The target was a CxxC motif-containing protein from Bacillota.

Target sequence: METKNYTCIVCPLSCQIALSIDNDEIIQVTGNTCRRGEEFARNEYKNPVRTLTTVVSLQNSEYRCLPVISDGSISKDKLMECLEFLKNIKVSAPVSGGDVIVEDILSTGVNIIAAKTIK

Starting nanobody (VHH) sequence: EVQLLESGGGEVQPGGSLRLSCAASGFTVSDYPMSWYRQAPGKQREWVSVINTEGMGSYAESVKGRFTISRDNAKNTLYLQMSSLRAEDTAVYYCAKYAFTPSQTLRAYWGQGTLVTVKP

In silico complex, binder last:
């Protein structure tokens, strides 16, 4: 039997959630205040994914960086590679918030979009 | 017409070295970020390395210190120097060009691939 601990990010309470695991099966979830916290912890154990938030280099602007965010969840084990790839990308202003900056980053099926409009 | 033609694959023993080439036509390789990807049988395609327009390279963790991306602007050719090869490096290696669409979306354009086999 094994215990995995997670800090819930679903709401401001930041519940400390414990999963009890036996033979790769979740047999108990404790510490959550709501069902969404339980769902978060179960999903995190089965398929750890994250929204990617970072900056990319920006040209033709007084700002040198453009904030970007993924339009879906990326597997945790691919996040560092996505960040390394994005260090090599330069985007030219103007850019509108929501514009797709990188299509299908690293063959993940997820796009990287502009988080801010920069004229 | 944009074309990417990979070559240099083959059989090599563990610990060996190979240099892959990607001959480009229809564009200048130094004007675009260029990448190598690889796909082992039954696996998803994975990113290996990228070189930006300034010539700076970045690498996947699994190949850092063993692989070096470079280009020769006079030959309009991208290279991947592979050393200390391992069985898990066996894959079809693809060259990719990244180009922005008019809407400033970065999109990948793929070559046909070259096979690298690391035999025990």
């Amino acid at each position: 039997m094994e215990t995995k601990n997670y800090t819930c990010i679903v709401c401001p309470l930041s519940c400390q959630i414990a999963l009890s695991i036996d033979n790769d099966e979740i047999i108990q979830v404790t510490g959550n205040t709501c069902r969404r916290g339980e769902e978060f912890a179960r999903n995190e154990y089965k398929n750890p994914v994250r929204t990617l938030t970072t900056v990319v280099s920006l040209q033709n602007s007084e700002y040198r960086c453009l904030p970007v965010i993924s339009d879906g969840s990326i597997s945790k084990d691919k996040l560092m590679e996505c960040l390394e790839f994005l260090k090599n990308i330069k985007v030219s202003a103007p850019v509108s918030g929501g514009d797709v900056i990188v299509e299908d980053i690293l063959s993940t099926g997820v796009n990287i979009i502009a988080a801010k409009t920069i004229k | 017409e944009v074309q990417l033609l990979e070559s240099g694959g083959g059989e090599v023993q563990p610990g060996g070295s190979l240099r892959l080439s990607c001959a480009a036509s229809g564009f200048t390789v130094s004007d675009y970020p260029m990448s190598w990807y690889r796909q082992a049988p039954g696996k998803q395609r994975e990113w290996v390395s990228v070189i930006n327009t300034e010539g700076m390279g970045s690498y996947a963790e699994s190949v850092k210190g063993r692989f070096t991306i470079s280009r020769d602007n006079a030959k309009n050719t991208l290279y991947l120097q592979m050393s200390s090869l391992r069985a898990e490096d066996t894959a079809v290696y693809y060259c990719a060009k990244y180009a922005f669409t008019p809407s400033q979306t970065l999109r990948a354009y793929w070559g046909q691939g070259t096979l690298v086999t690391v035999k025990p």

All structures and binding outcomes here are a model's in silico predictions, not measurements.

The first design modeled was L106I, in the binder's CDR3, and it appeared to impair binding severely. Leu106 had rested against target Phe85, Ile89 and Val102, while its backbone hydrogen-bonded to the backbone of target Ile101 and Glu103. With isoleucine, the binder could not be placed reliably. Isoleucine is just as hydrophobic but branches next to the backbone, so the problem may have been shape.

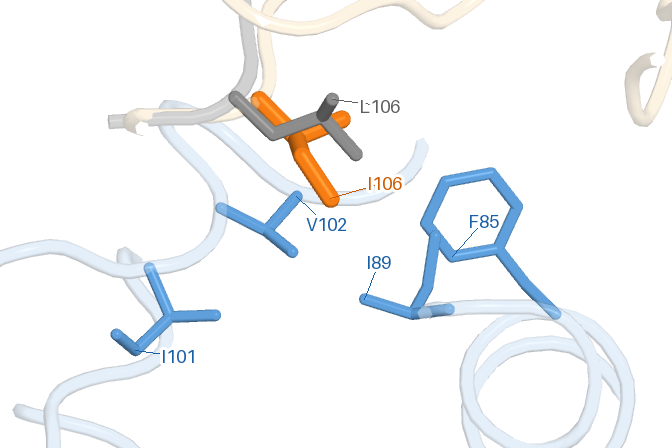
L106I beside target Phe85, Ile89, Ile101 and Val102, with the old side chain in gray, the new one in orange and target residues in blue. In every panel, a dashed line is a polar contact in that particular model; a bond that most other predictions lack is treated as absent in the text.

L106M seemed to leave predicted affinity lower than that of the parent sequence, which was still the starting nanobody. Methionine is unbranched and flexible, and it may have filled the hydrophobic site around target Phe85, Ile89 and Val102 less snugly than leucine. The modeled complex was too uncertain to show which contacts survived.

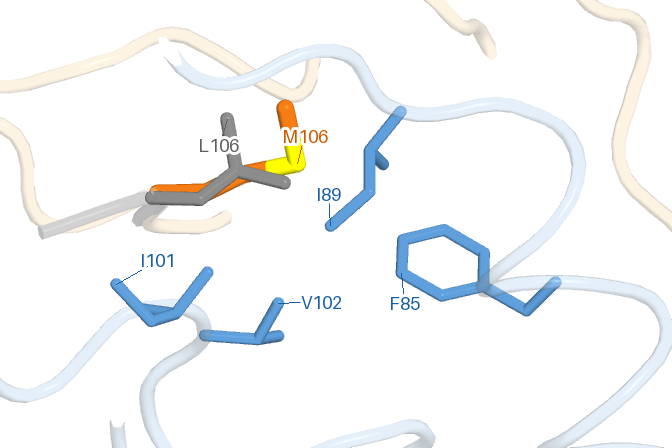
L106M with target Phe85, Ile89, Ile101 and Val102.

When P33V was put into CDR1, predicted affinity rose. Pro33 had only grazed target Asn88, whereas valine came lightly against both Asn88 and Ile89. A little extra hydrophobic contact may have helped, as may release from proline's backbone constraint. P33V became part of the parent sequence.

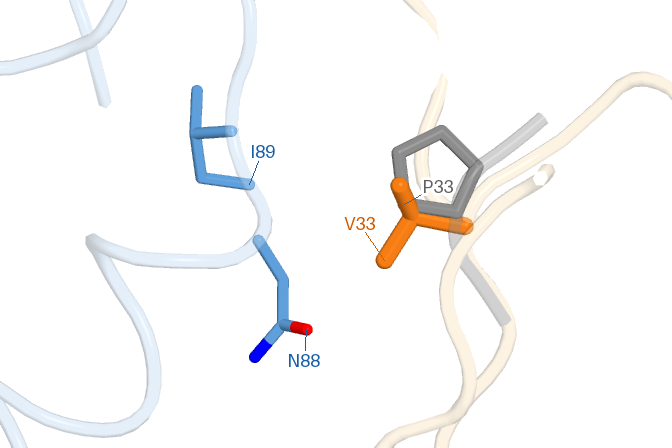
P33V near target Asn88 and Ile89.

The next design carried R107H, in CDR3, which appeared to weaken modeled binding. Arg107 had lain against target Glu103 and formed a salt bridge with it. Histidine made a hydrogen bond instead, and binder Phe100 gained contact with target Lys90. A shorter, mostly neutral side chain was probably a poorer partner for the carboxylate, and arginine was retained.

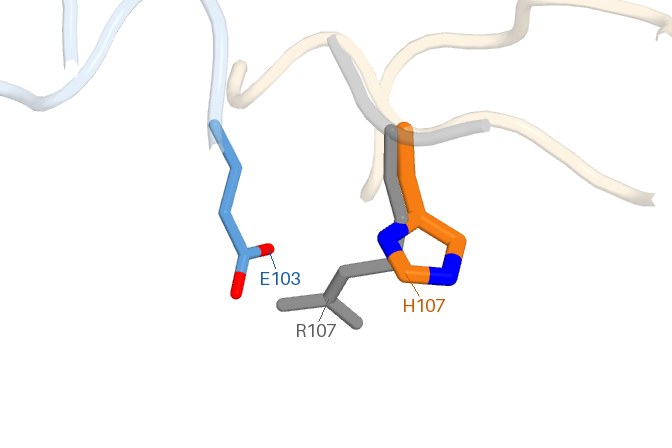
R107H opposite target Glu103.

L106N seemed to leave computed affinity far lower. In the parent sequence, Leu106 lay against target Ile89 and Val102 and paired its backbone with target Ile101 and Glu103. Asparagine gave no dependable binding arrangement. Although close to leucine in size, it carries a polar amide that would likely be costly to bury among these nonpolar side chains.

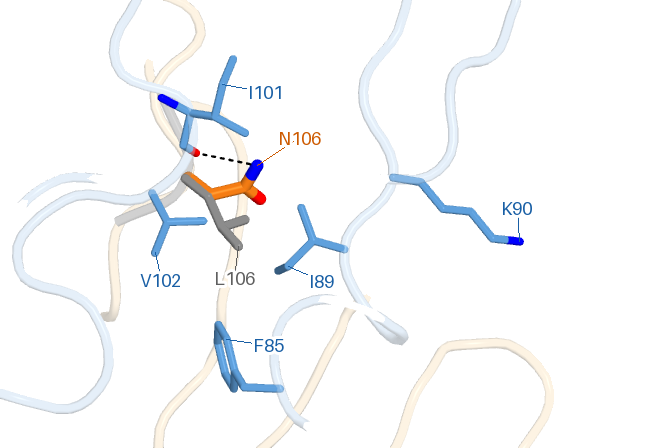
L106N among target Phe85, Ile89, Lys90, Ile101 and Val102.

With Q104Y in CDR3, predicted affinity fell. Gln104 had hydrogen-bonded to the backbone of target Ser92. Tyrosine lost that bond and only brushed target Val100, although binder Thr105 picked up contact with target Glu103. The ring apparently added bulk without finding a surface to lie on, and the substitution was dropped.

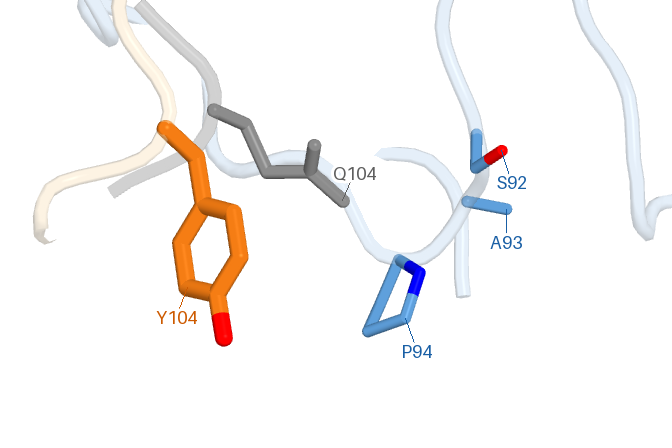
Q104Y near target Ser92, Ala93 and Pro94.

Modeling S58T, in CDR2, suggested impaired binding. Ser58 had hydrogen-bonded to Asn88 on a target helix, and threonine kept that bond while adding contact with target Glu84. The contacts did not explain the loss, though the extra methyl group may have sat awkwardly on this polar surface.

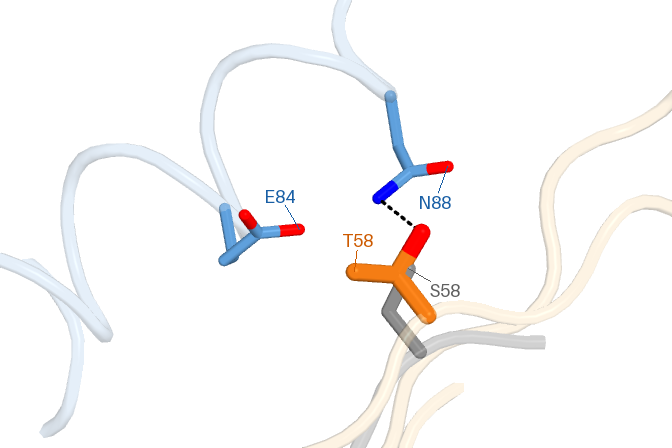
S58T beside target Glu84 and Asn88.

M56D, also in CDR2, seemed to leave predicted affinity higher. Methionine and aspartate each made only glancing contact with target Asn88, so no new direct interaction accounted for the gain. One possibility is that a charged group suited the solvent-facing rim better than a hydrophobic one. The parent sequence was now P33V+M56D.

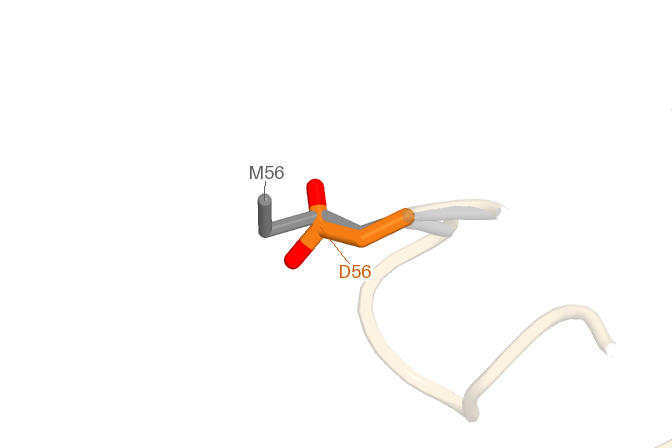
M56D, with no target residue close enough to be drawn.

When R107N went into the binder, computed affinity fell sharply. Arginine's salt bridge and close contact with target Glu103 gave way to a marginal touch. Together with the histidine result, this suggested that the position needed both reach and positive charge, neither of which asparagine supplies.

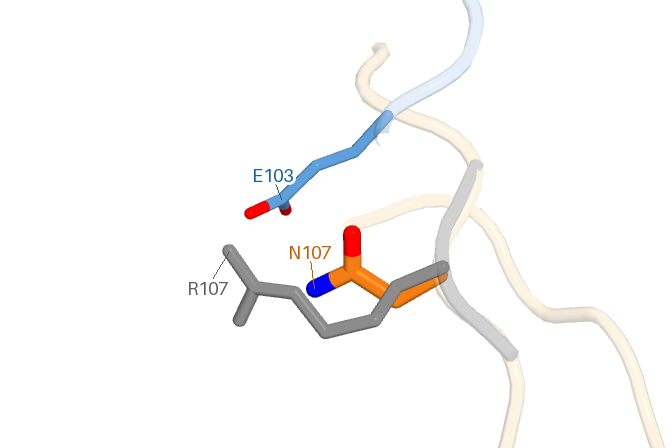
R107N opposite target Glu103.

The design with Q104G appeared to enhance modeled binding. Glycine gave up the hydrogen bond from Gln104 to the backbone of target Ser92 and only skimmed target Val100 and Ile101, so the contacts alone did not explain the gain. Glycine allows backbone angles that other residues disfavor, which may have helped the neighboring CDR3 residues settle against the target. The parent sequence became P33V+M56D+Q104G.

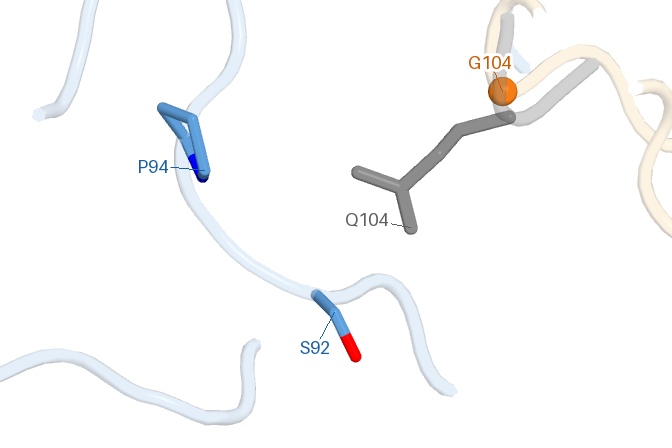
Q104G near target Ser92 and Pro94.

Y98E, in CDR3, seemed to leave predicted affinity about where it was. Tyr98 had leaned on target Phe85 and glutamate did likewise, while binder Phe100 gained contact with target Lys90. Glutamate's methylene groups may have stood in for part of the ring. With no clear advantage, the substitution was not carried forward.

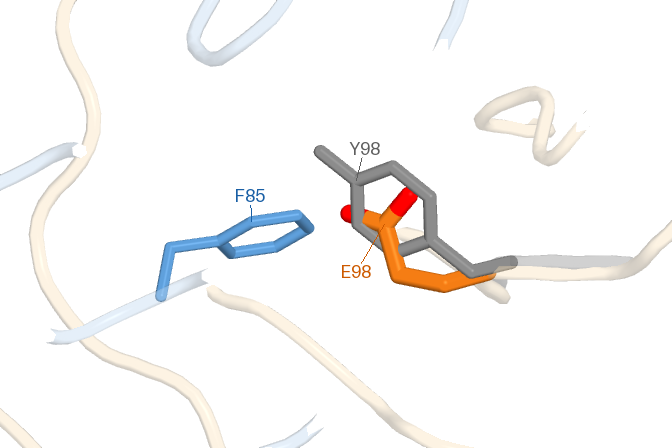
Y98E beside target Phe85.

Once F100M was introduced into CDR3, predicted affinity dropped. Binder Phe100 had sat against Val91 on a target strand, but methionine held no consistent contact with the target. A flexible nonpolar chain was presumably harder to keep in place there than a broad, rigid ring.

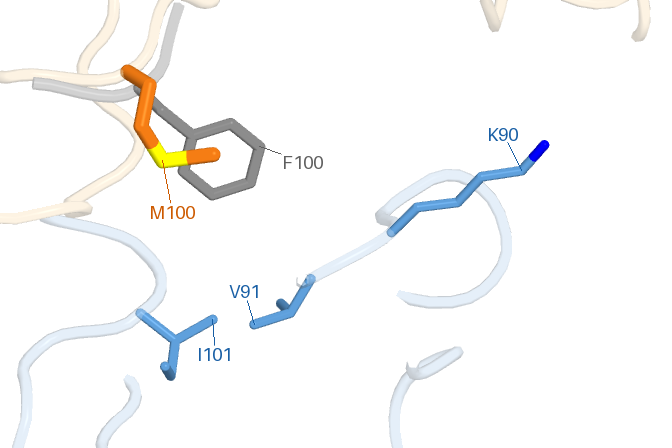
F100M with target Lys90, Val91 and Ile101.

N52Q was modeled next, in CDR2, and it appeared to impair binding greatly. Asn52 had both nestled against target Asn88 and hydrogen-bonded to it. Glutamine stayed in contact but lost the bond, and the salt bridge between binder Glu54 and target Lys90 disappeared too. The added methylene probably pushed the amide out of position and disturbed the adjoining loop.

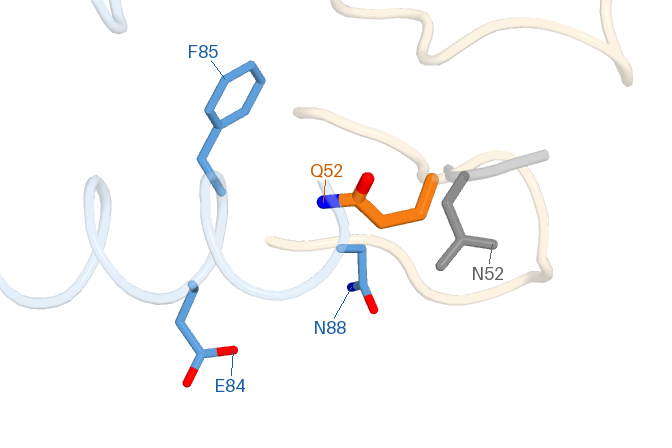
N52Q near target Glu84, Phe85 and Asn88.

G104L seemed to leave computed affinity much lower. Gly104 had lightly touched target Val100 and Ile101, and leucine, for all its size, only grazed Val100. As with tyrosine, a bulky side chain found little to engage, and losing glycine's backbone freedom may have strained the loop.

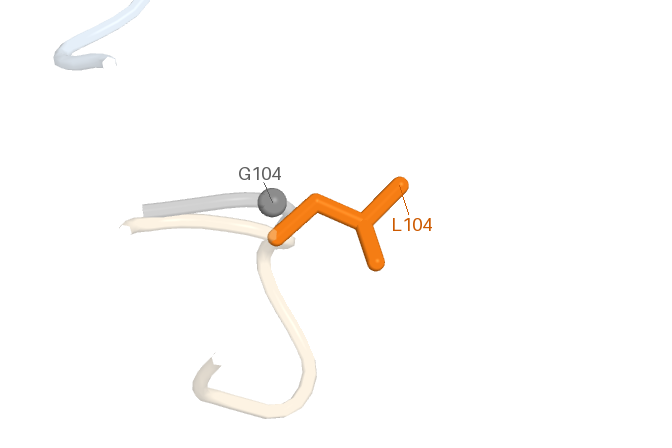
G104L, with no target residue near enough to appear.

When V50N was placed in CDR2, predicted affinity fell steeply. Val50 had fitted against both Phe85 and Asn88 on the target helix, and asparagine kept only the Phe85 contact. A polar amide next to that aromatic ring would probably have had to shed water without gaining a hydrogen bond in return.

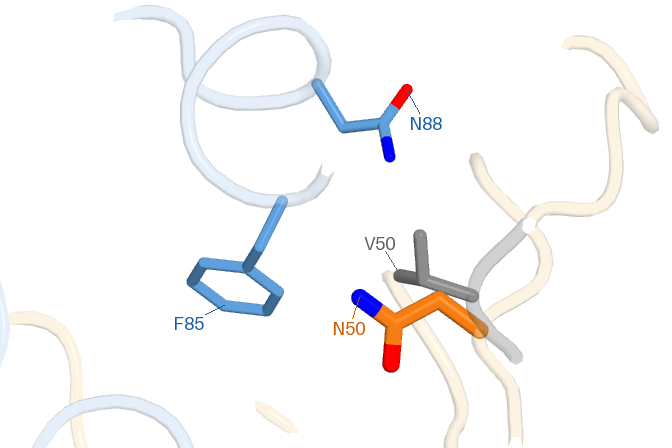
V50N beside target Phe85 and Asn88.

L106I was modeled again, now on the P33V+M56D+Q104G parent sequence, and it appeared to damage binding severely. Leucine's contacts with target Ile89 and Val102, and its backbone pairing with target Ile101 and Glu103, gave way to a complex too uncertain to interpret. The gains elsewhere had apparently not made this site tolerant of isoleucine's shape.

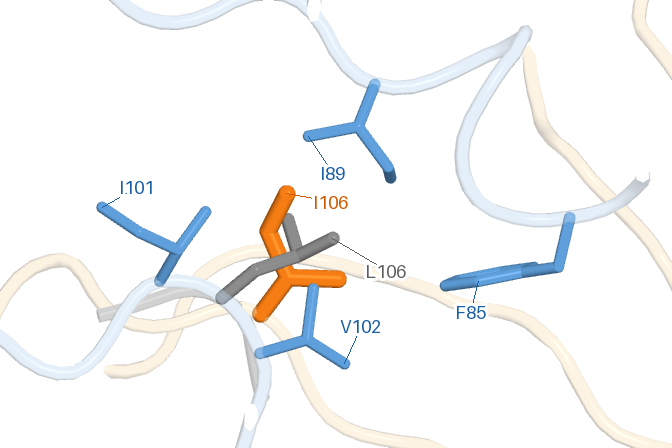
L106I in the later parent sequence, with target Phe85, Ile89, Ile101 and Val102.

F100R seemed to leave expected affinity roughly unchanged. The ring's contact with target Val91 was exchanged for a hydrogen bond from arginine to the backbone of target Lys90, and binder Trp47 gained contact with target Phe85. Unlike methionine, arginine found another way to hold this strand, which may have offset the loss. The parent sequence kept phenylalanine.

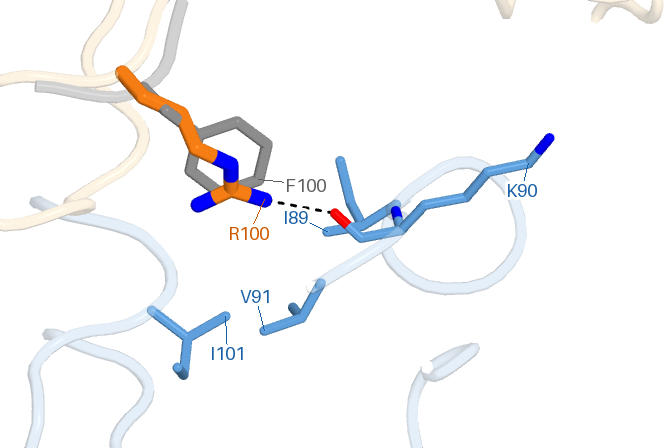
F100R with target Ile89, Lys90, Val91 and Ile101.

With E54H in CDR2, predicted affinity fell a long way. Glu54 had formed a salt bridge with target Lys90, whereas histidine scarcely reached that residue. Loss of the negative charge facing the lysine was the likely cause, and glutamate stayed.

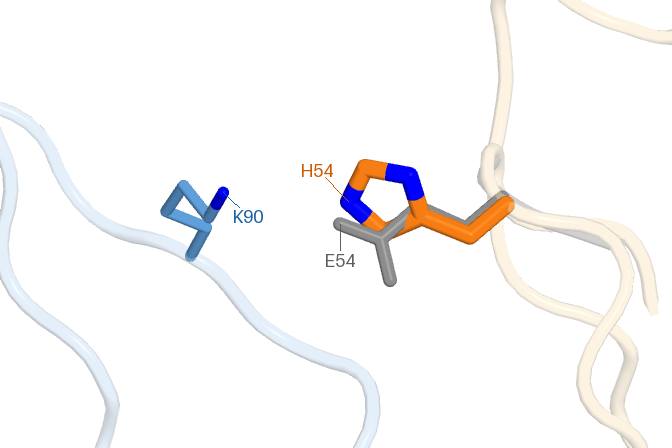
E54H opposite target Lys90.

The best design of the series was P33V+M56D+Q104G, which had a confidently modeled interface and was predicted to bind far better than the starting nanobody.

Final sequence: EVQLLESGGGEVQPGGSLRLSCAASGFTVSDYVMSWYRQAPGKQREWVSVINTEGDGSYAESVKGRFTISRDNAKNTLYLQMSSLRAEDTAVYYCAKYAFTPSGTLRAYWGQGTLVTVKP

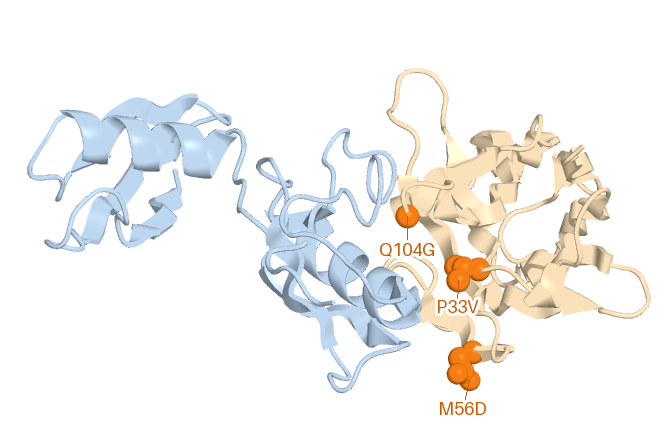
The whole final complex, with the target in pale blue, the binder in pale orange and the P33V+M56D+Q104G positions as orange spheres.

Overall, the predictions favored a binder that paired CDR3 with the target loop from Val100 to Glu103 and set CDR2 against target Phe85, Asn88 and Lys90. In CDR3, that meant leucine at 106, combining hydrophobic fit with backbone hydrogen bonds, and arginine at 107 to reach target Glu103. In CDR2, it meant a compact nonpolar Val50, short hydrogen-bonding Asn52 and Ser58 around target Asn88, and an acidic Glu54 facing target Lys90. Binder Tyr37, Trp47 and Thr105 also contacted the target but were never varied.

At the edges of the interface, the predictions preferred valine at binder position 33, aspartate at 56 and glycine at 104, though direct contacts explained little of this. Position 98 accepted tyrosine or glutamate, and position 100 accepted phenylalanine or arginine but fared worse with methionine. The predictions argued against breaking either salt bridge, placing a polar amide at 50 or 106, and adding bulk at 104. They also disfavored L106I, N52Q and S58T, which suggested that at these positions the exact shape and length of a side chain mattered along with its chemical class.